# Designing a nanobody against a Hydrotalea DUF2452 protein

Our target is the DUF2452 domain-containing protein from Hydrotalea: MSVLPYASSVGSVVIQPTKQGMIKHKALTAMEEQTNMQLEQIKQQIELLARQAQEIRKRRELSLMIYDAQINFKPQIGQVYYLYEKKDGNYLLSLVAPKEWAGSGPFKQFLASVQLLTDHTWVEVA

Our starting binder is this nanobody, numbered sequentially along its chain: EVQLVESGGGVVQPGGSLRLSCAASGFNIGNYVMYWYRQAAGIERELIASISFFGRTKYVDSVKGRFTISRDNSENTMYLQMNSLRAEDTGLYYCASDYGINLELSDDDADYWGQGTLVTVSS

Computed backbone of the complex, before any changes:
């Protein structure tokens, strides 16, 4: 490692550290690497928690959309349903998958496959 | 690396149209709320449109009916189709996302921003 904290312009001579200075420099470099690794681990934990918070926000939005949707049946826990946006902008929850409709059906778009959980919230499923 | 890059801005006559693009990298836009903001000179940024996780859109009243937000998850790109442009639509347009961590308790959930693209509507 040739990291010199200060390169002198005194002629052509580079100020070289003494043996004590080289030991101190090596120790400071190791300390910096260790602390950088610890900060990176904390950064990764923060990023993971942010993604988990985002999944909660996504699950909340989905549950609110389904709460406002037209539902012609009583949803059952564990059963998969299909959420659609109708052409009038309102939502519909259906037992009928997108590929089971003739043509595009009466919908503006398919939004998600969804499943009711035991805590009465909805989650997107594959 | 997470990045949002806007494009499609330019100079256009009143009544004209522009289509803005926001190309995202480093995350999948389908998992986040995506936003368009605009900023006129000397004014704070204003939220003008959003598209949520499942495609639900919202617009500020001044652009409703003229602007359409959309996205293509396979291209990881969000769009803003701007029709019937007016002089007051002139400004710097930013795409934004709720990707990241917002440490402030506010109603603005956008945590990550692009650099902006300039739209000028001139007679």
């Amino acid at each position: 490692m040739s990291v010199l904290p200060y390169a002198s312009s005194v002629g052509s001579v580079v100020i070289q550290p003494t043996k004590q200075g080289m030991i101190k420099h090596k120790a400071l470099t190791a300390m910096e690497e260790q602390t950088n690794m610890q900060l990176e681990q904390i950064k990764q934990q923060i990023e993971l928690l942010a993604r988990q918070a985002q999944e909660i926000r996504k699950r909340r939005e989905l549950s609110l959309m389904i709460y406002d949707a037209q539902i012609n049946f009583k949803p059952q826990i564990g059963q998969v349903y299909y959420l659609y946006e109708k052409k009038d902008g309102n939502y519909l929850l259906s037992l009928v998958a997108p590929k089971e409709w003739a043509g595009s059906g009466p919908f503006k778009q398919f939004l998600a496959s969804v499943q009711l959980l035991t805590d009465h919230t909805w989650v997107e499923v594959a | 690396e997470v990045q949002l890059v806007e494009s499609g801005g330019g100079v256009v006559q009143p009544g004209g149209s522009l289509r803005l693009s926001c190309a995202a990298s480093g995350f999948n836009i389908g998992n986040y709320v995506m936003y368009w903001y605009r900023q006129a000179a000397g004014i704070e940024r204003e939220l003008i449109a959003s598209i949520s996780f499942f495609g639900r859109t919202k617009y500020v009243d001044s652009v409703k009916g003229r602007f359409t937000i959309s996205r293509d998850n396979s291209e990881n790109t969000m769009y803003l189709q701007m029709n019937s442009l007016r002089a007051e639509d002139t400004g710097l347009y930013y795409c934004a996302s709720d990707y990241g961590i917002n440490l402030e308790l506010s109603d603005d959930d956008a945590d990550y921003w692009g650099q902006g693209t300039l739209v000028t509507v001139s007679s």

Every structure and binding effect we discuss is computed, not measured.

## 1. Binder position 56

Following a mutation to isoleucine in place of Arg56, this binder is predicted to bind more tightly. The starting design has no reliable placement, whereas Ile56, in CDR2, settles against the target's Met65, Tyr91 and Leu111. That largely hydrophobic patch probably prefers a nonpolar partner. This variant becomes the template, the design we build on and compare against.

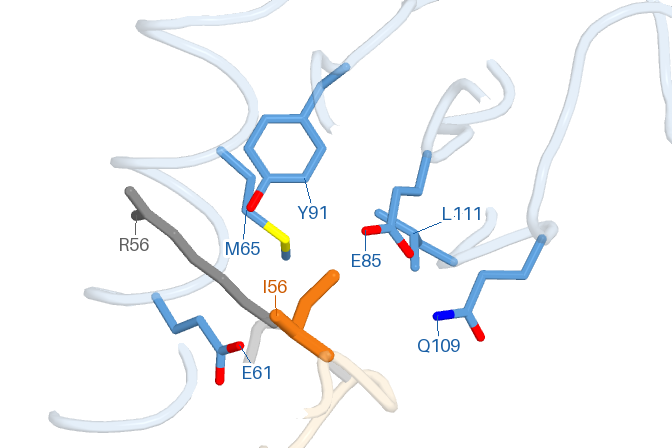
Isoleucine (new, orange) in place of Arg56 (old, gray), with target Met65, Tyr91 and Leu111 (blue). Here and below, any dashes link polar atoms that lie close in one sampled model; the text follows the consensus of the predictions, so the two can differ.

## 2. Binder positions 54, 56 and 104

Now, when it comes to tyrosine in place of Phe54 and arginine in place of both Ile56 and Glu104, predicted binding gets worse. All three gain hydrogen bonds, but position 56 stops packing against target Tyr91 and Leu111, which may outweigh them.

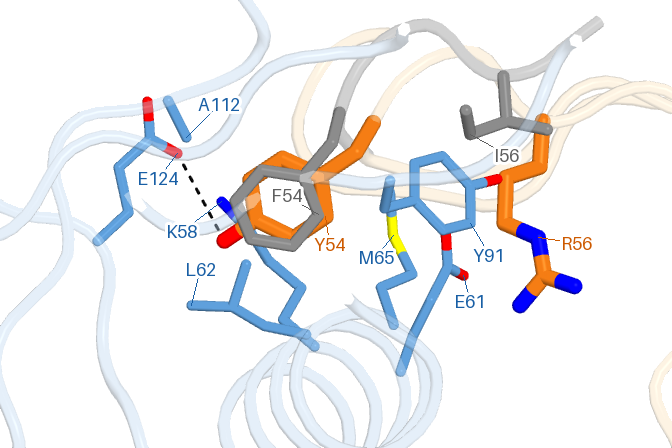
Tyrosine and arginine in place of Phe54 and Ile56, with target Met65, Tyr91 and Glu124.

## 3. Binder positions 53, 54 and 98

Leucine, threonine and asparagine in place of Phe53, Phe54 and Asp98 seem to hurt predicted binding badly. In the template, both rings lie against target Lys58 and Glu61, and Asp98 forms a salt bridge with target Arg57. The variant has no convincing bound arrangement, and we cannot apportion the blame.

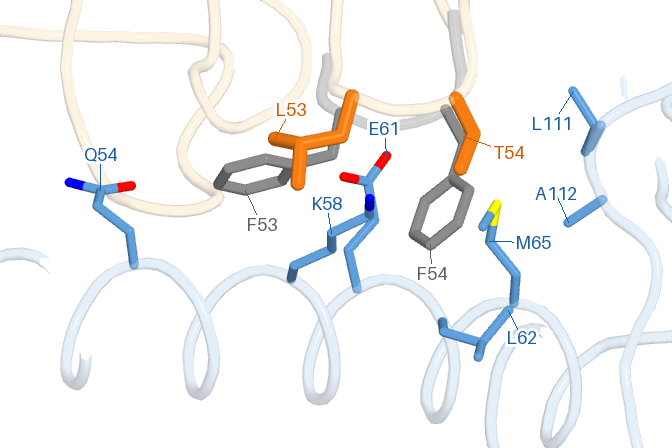
Leucine and threonine in place of Phe53 and Phe54, overlaid on the template's pose beside target Lys58 and Glu61.

## 4. Binder position 54

With arginine in place of Phe54, predicted binding falls. The ring sits among target Lys58, Glu61, Leu62, Met65 and Ala112, and without it the binder's placement becomes uncertain. A flexible, charged chain is probably a poor substitute for that flat surface.

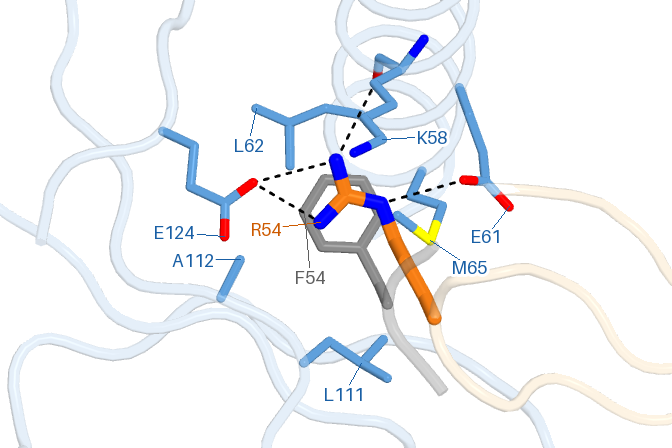
Arginine in place of Phe54, with target Lys58, Leu62 and Met65.

## 5. Binder position 54

The variant with tyrosine in place of Phe54 is expected to bind about equally well. Tyrosine keeps the ring's contacts and adds a hydrogen bond to target Glu124, perhaps only repaying the cost of shedding water. The template keeps phenylalanine.

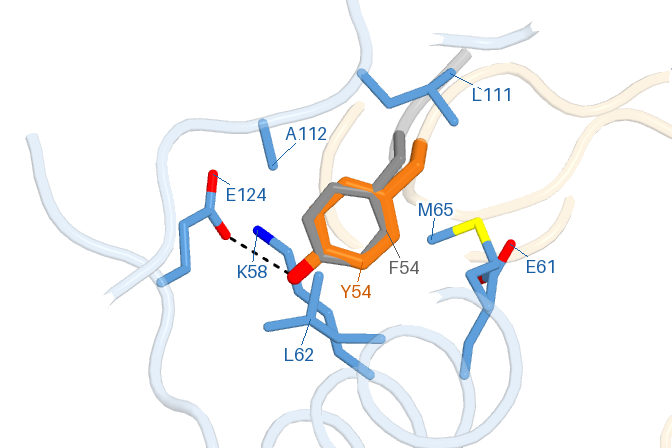
Tyrosine in place of Phe54, with target Leu62, Met65 and Glu124.

## 6. Binder position 99

Following a mutation to arginine in place of Tyr99, the binder is predicted to hold more tightly. This CDR3 position goes from grazing target Gln54 to making a backbone hydrogen bond with it. Binder Glu104 also gains a backbone bond to target Arg57, and binder Phe54 reaches target Leu111, so the loops may sit better overall. We keep Arg99.

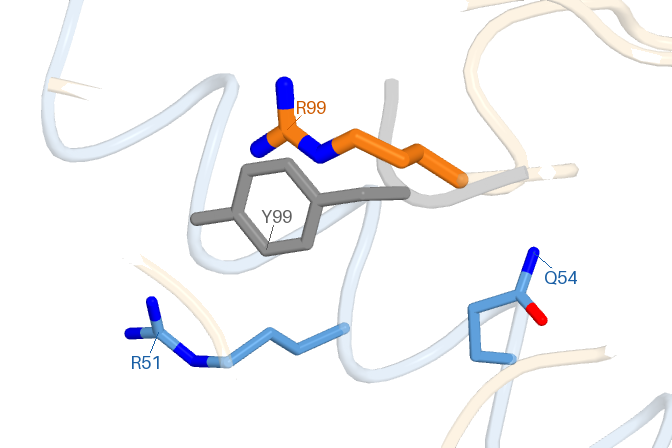
Arginine in place of Tyr99, with target Arg51 and Gln54.

## 7. Binder positions 53 and 56

When it comes to isoleucine in place of Phe53 and serine in place of Ile56, modelled binding gets much worse. We give up a ring lying along the target's helix and a nonpolar contact with its Met65 patch. No dependable pose remains, and either loss could be responsible.

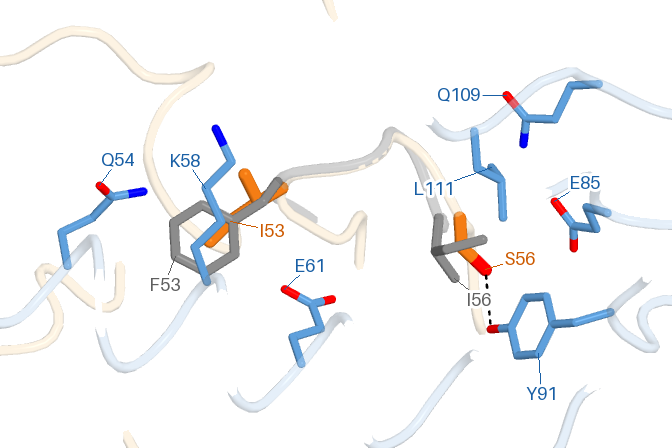
Isoleucine and serine in place of Phe53 and Ile56, with target Lys58, Glu61 and Tyr91.

## 8. Binder positions 30 and 54

Serine in place of Gly30, with tyrosine in place of Phe54, seems to help predicted binding. Ser30, in CDR1, newly brushes target Lys58, and Tyr54 again bonds to target Glu124. Tyrosine alone is neutral in variant 5, which hints at serine, but the template has since changed. Both go forward.

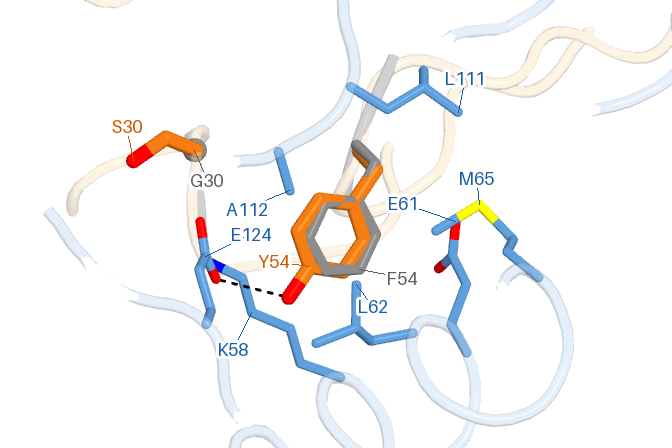
Serine and tyrosine in place of Gly30 and Phe54, with target Lys58 and Glu124.

## 9. Binder positions 31, 54 and 99

With isoleucine, leucine and tyrosine in place of Asn31, Tyr54 and Arg99, predicted binding falls sharply. The binder can no longer be placed reliably. Its Asn31 and Arg99 only skim the target in the template, so we suspect the loss of the well-packed ring, though this variant cannot prove it.

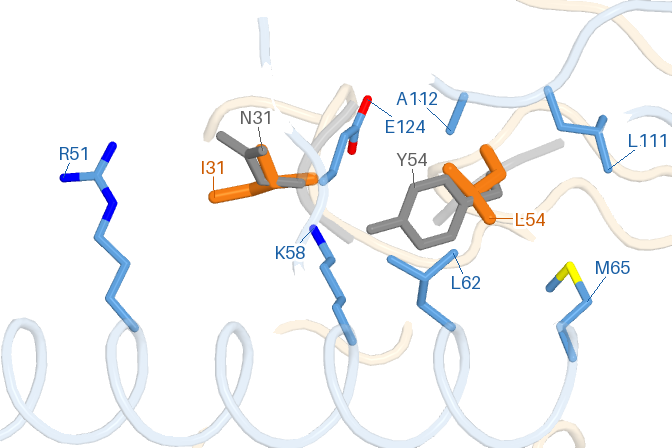
Isoleucine and leucine in place of Asn31 and Tyr54, with target Lys58, Leu62 and Glu124.

## 10. Binder positions 31 and 104

The variant with aspartate in place of both Asn31 and Glu104 is expected to bind worse. Yet position 31 turns a glancing contact with target Lys58 into a salt bridge, and position 104 has no lasting contact either way. The contacts don't explain this loss.

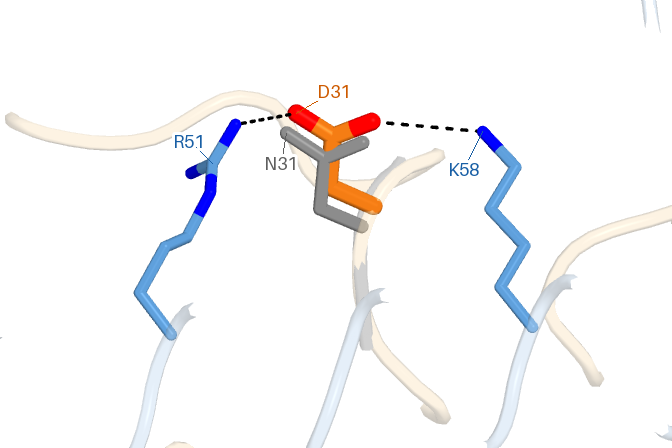
Aspartate in place of Asn31, with target Arg51 and Lys58.

## 11. Binder position 56

Following a mutation to valine in place of Ile56, the binder is predicted to hold about as tightly as the template. Isoleucine reaches target Met65, Glu85, Tyr91 and Leu111, while the shorter valine keeps only Leu111. A branched, nonpolar side chain may be enough here. Isoleucine stays.

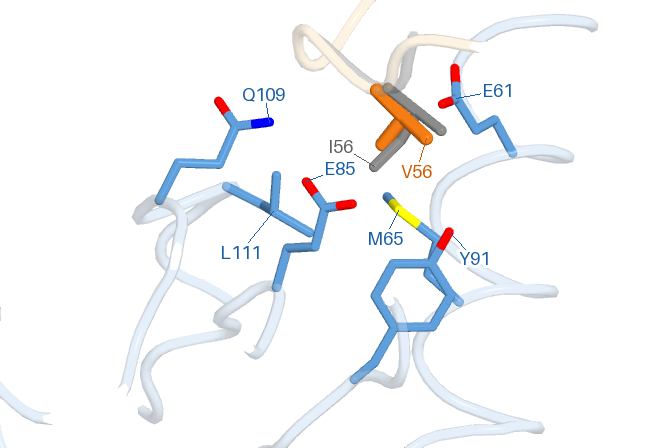
Valine in place of Ile56, with target Met65, Tyr91 and Leu111.

## 12. Binder position 54

Now, when it comes to isoleucine in place of Tyr54, predicted binding gets far worse. We remove the ring resting on target Leu62 and Met65, and no clear pose emerges. Hydrophobicity alone apparently cannot replace an aromatic shape.

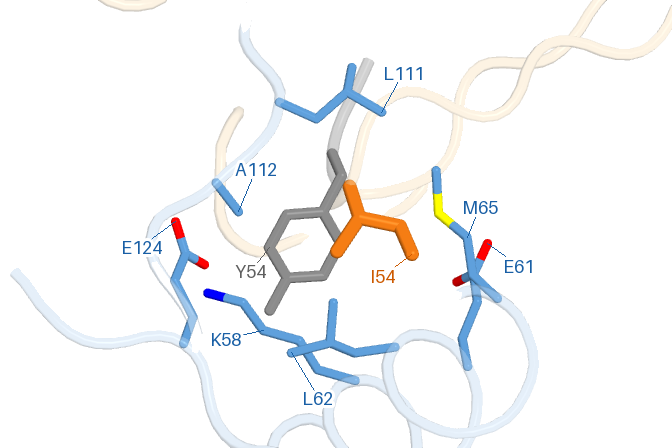
Isoleucine in place of Tyr54, with target Leu62, Met65 and Ala112.

## 13. Binder positions 29, 32 and 101

Leucine in place of each of Ile29, Tyr32 and Ile101 seems to help predicted binding. Position 29 still makes no lasting contact, position 32 still rests on target Gln54, and position 101 now packs against target Ala50 instead of grazing it. Binder Phe53 also reaches target Gln54, and binder Leu103 gains a backbone hydrogen bond to target Arg57. This suggests a closer fit along the helix, and all three enter the template with the credit shared.

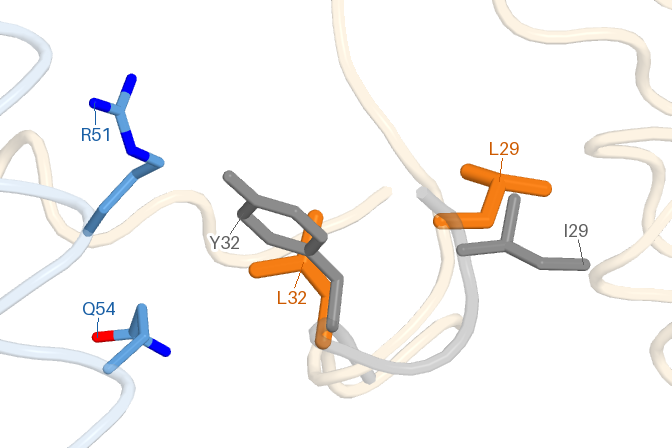
Leucine in place of Ile29 and Tyr32, with target Arg51 and Gln54.

## 14. Binder position 28

With threonine in place of Asn28, predicted binding stays about level. Neither residue steadily engages the target, and binder Leu103 loses its backbone bond to target Arg57 at no evident cost. We keep asparagine.

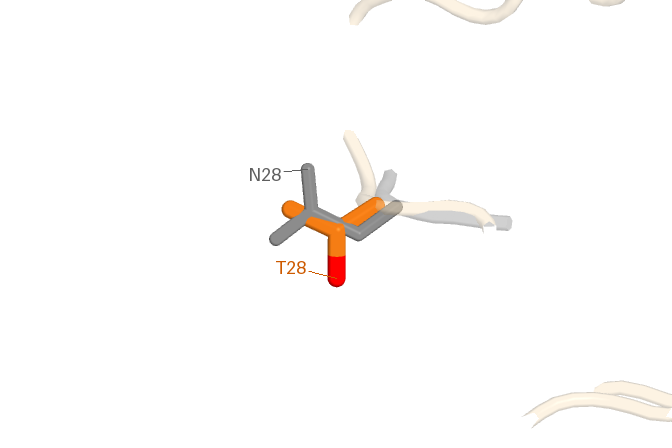
Threonine in place of Asn28, with no target residue near enough to draw.

## 15. Binder positions 29, 31 and 56

The variant with isoleucine, aspartate and arginine in place of Leu29, Asn31 and Ile56 is expected to bind far worse. Position 31 loses its hydrogen bond to target Lys58. Arg56 bonds to target Tyr91 but leaves Glu85 and Leu111, and binder Phe53 and Gly55 lose backbone bonds, suggesting that CDR2 is unsettled.

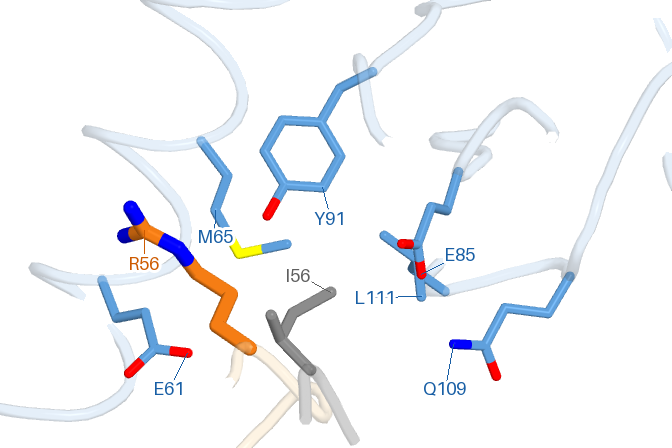
Arginine in place of Ile56, with target Glu61, Met65 and Tyr91.

## 16. Binder positions 53 and 98

Following mutations to aspartate in place of Phe53 and histidine in place of Asp98, the binder is predicted to hold far less tightly. Asp53 loses most of the ring's packing and brings a negative charge near target Glu61. His98 gives up the salt bridge to target Arg57, although binder Asp109 forms one instead. Both mutations may contribute.

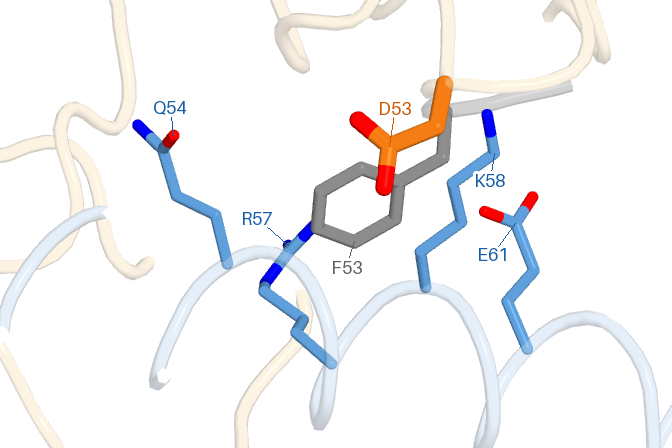
Aspartate in place of Phe53, with target Arg57, Lys58 and Glu61.

## 17. Binder positions 55, 56 and 101

When it comes to leucine in place of both Gly55 and Ile56, plus aspartate in place of Leu101, modelled binding gets much worse. Position 55 loses its backbone bond to target Gln109, Leu56 merely skims target Glu61 and Tyr91, and Asp101 sets a charge against the target's nonpolar Ala50. Any of these could be costly.

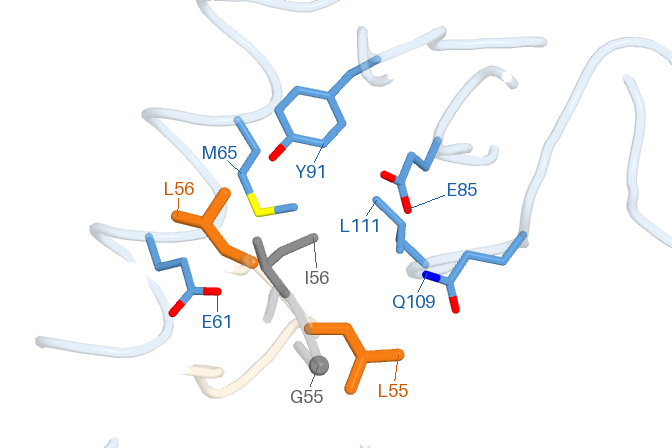
Leucine in place of Gly55 and Ile56, with target Tyr91, Gln109 and Leu111.

## 18. Binder position 54

Lysine in place of Tyr54 seems to hurt predicted binding severely. Lysine could in principle pair with target Glu61 or Glu124, yet no trustworthy pose appears. Again, the ring's packing is probably what is missing.

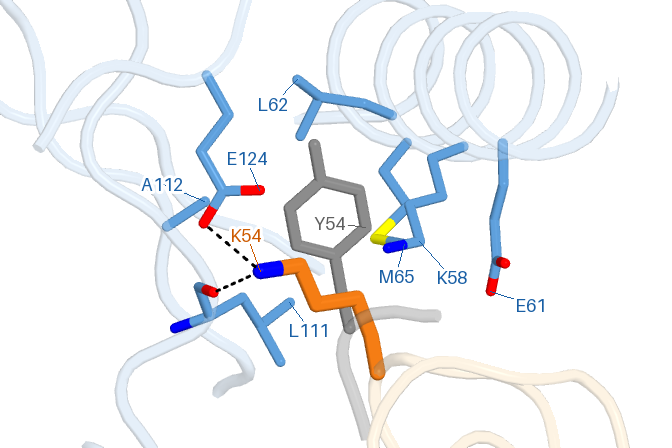
Lysine in place of Tyr54, with target Glu61, Met65 and Glu124.

## What the target wants

Our best design is variant 13: EVQLVESGGGVVQPGGSLRLSCAASGFNLSNLVMYWYRQAAGIERELIASISFYGITKYVDSVKGRFTISRDNSENTMYLQMNSLRAEDTGLYYCASDRGLNLELSDDDADYWGQGTLVTVSS

It carries Leu29, Ser30, Leu32, Tyr54, Ile56, Arg99 and Leu101. It is predicted to bind far better than the start, with moderate confidence in the modelled interface.

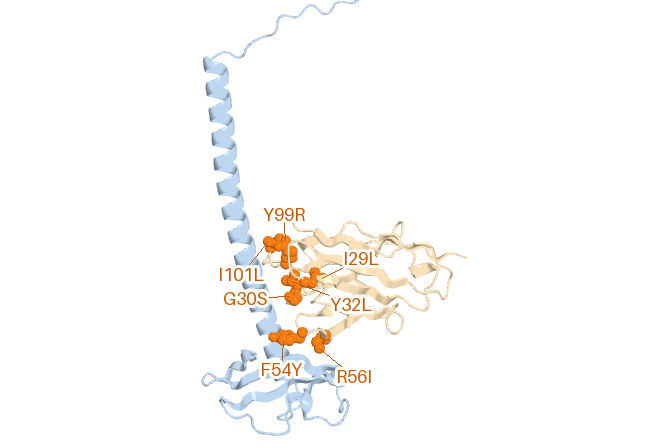
The final complex, with the target pale blue, the binder pale orange and the mutated side chains as orange spheres.

The predictions favor an interface built around the binder's CDR2. Position 54 wants an aromatic ring, phenylalanine or tyrosine, against target Leu62 and Met65. Position 56 wants isoleucine or valine beside target Leu111. Binder Phe53 and Gly55 look worth keeping, though we only see them changed alongside other residues.

Around that core, the predictions favor binder Arg99. More tentatively, they favor Asn31 bonding to target Lys58, Asp98 pairing with target Arg57, and leucines at 32 and 101 against target Gln54 and Ala50.

They argue most clearly against a nonaromatic residue at binder position 54, and also against arginine at 56. Aspartate at 31, 53 or 101 appears only in losing combinations. On this target, avoid trading away nonpolar packing for an extra hydrogen bond.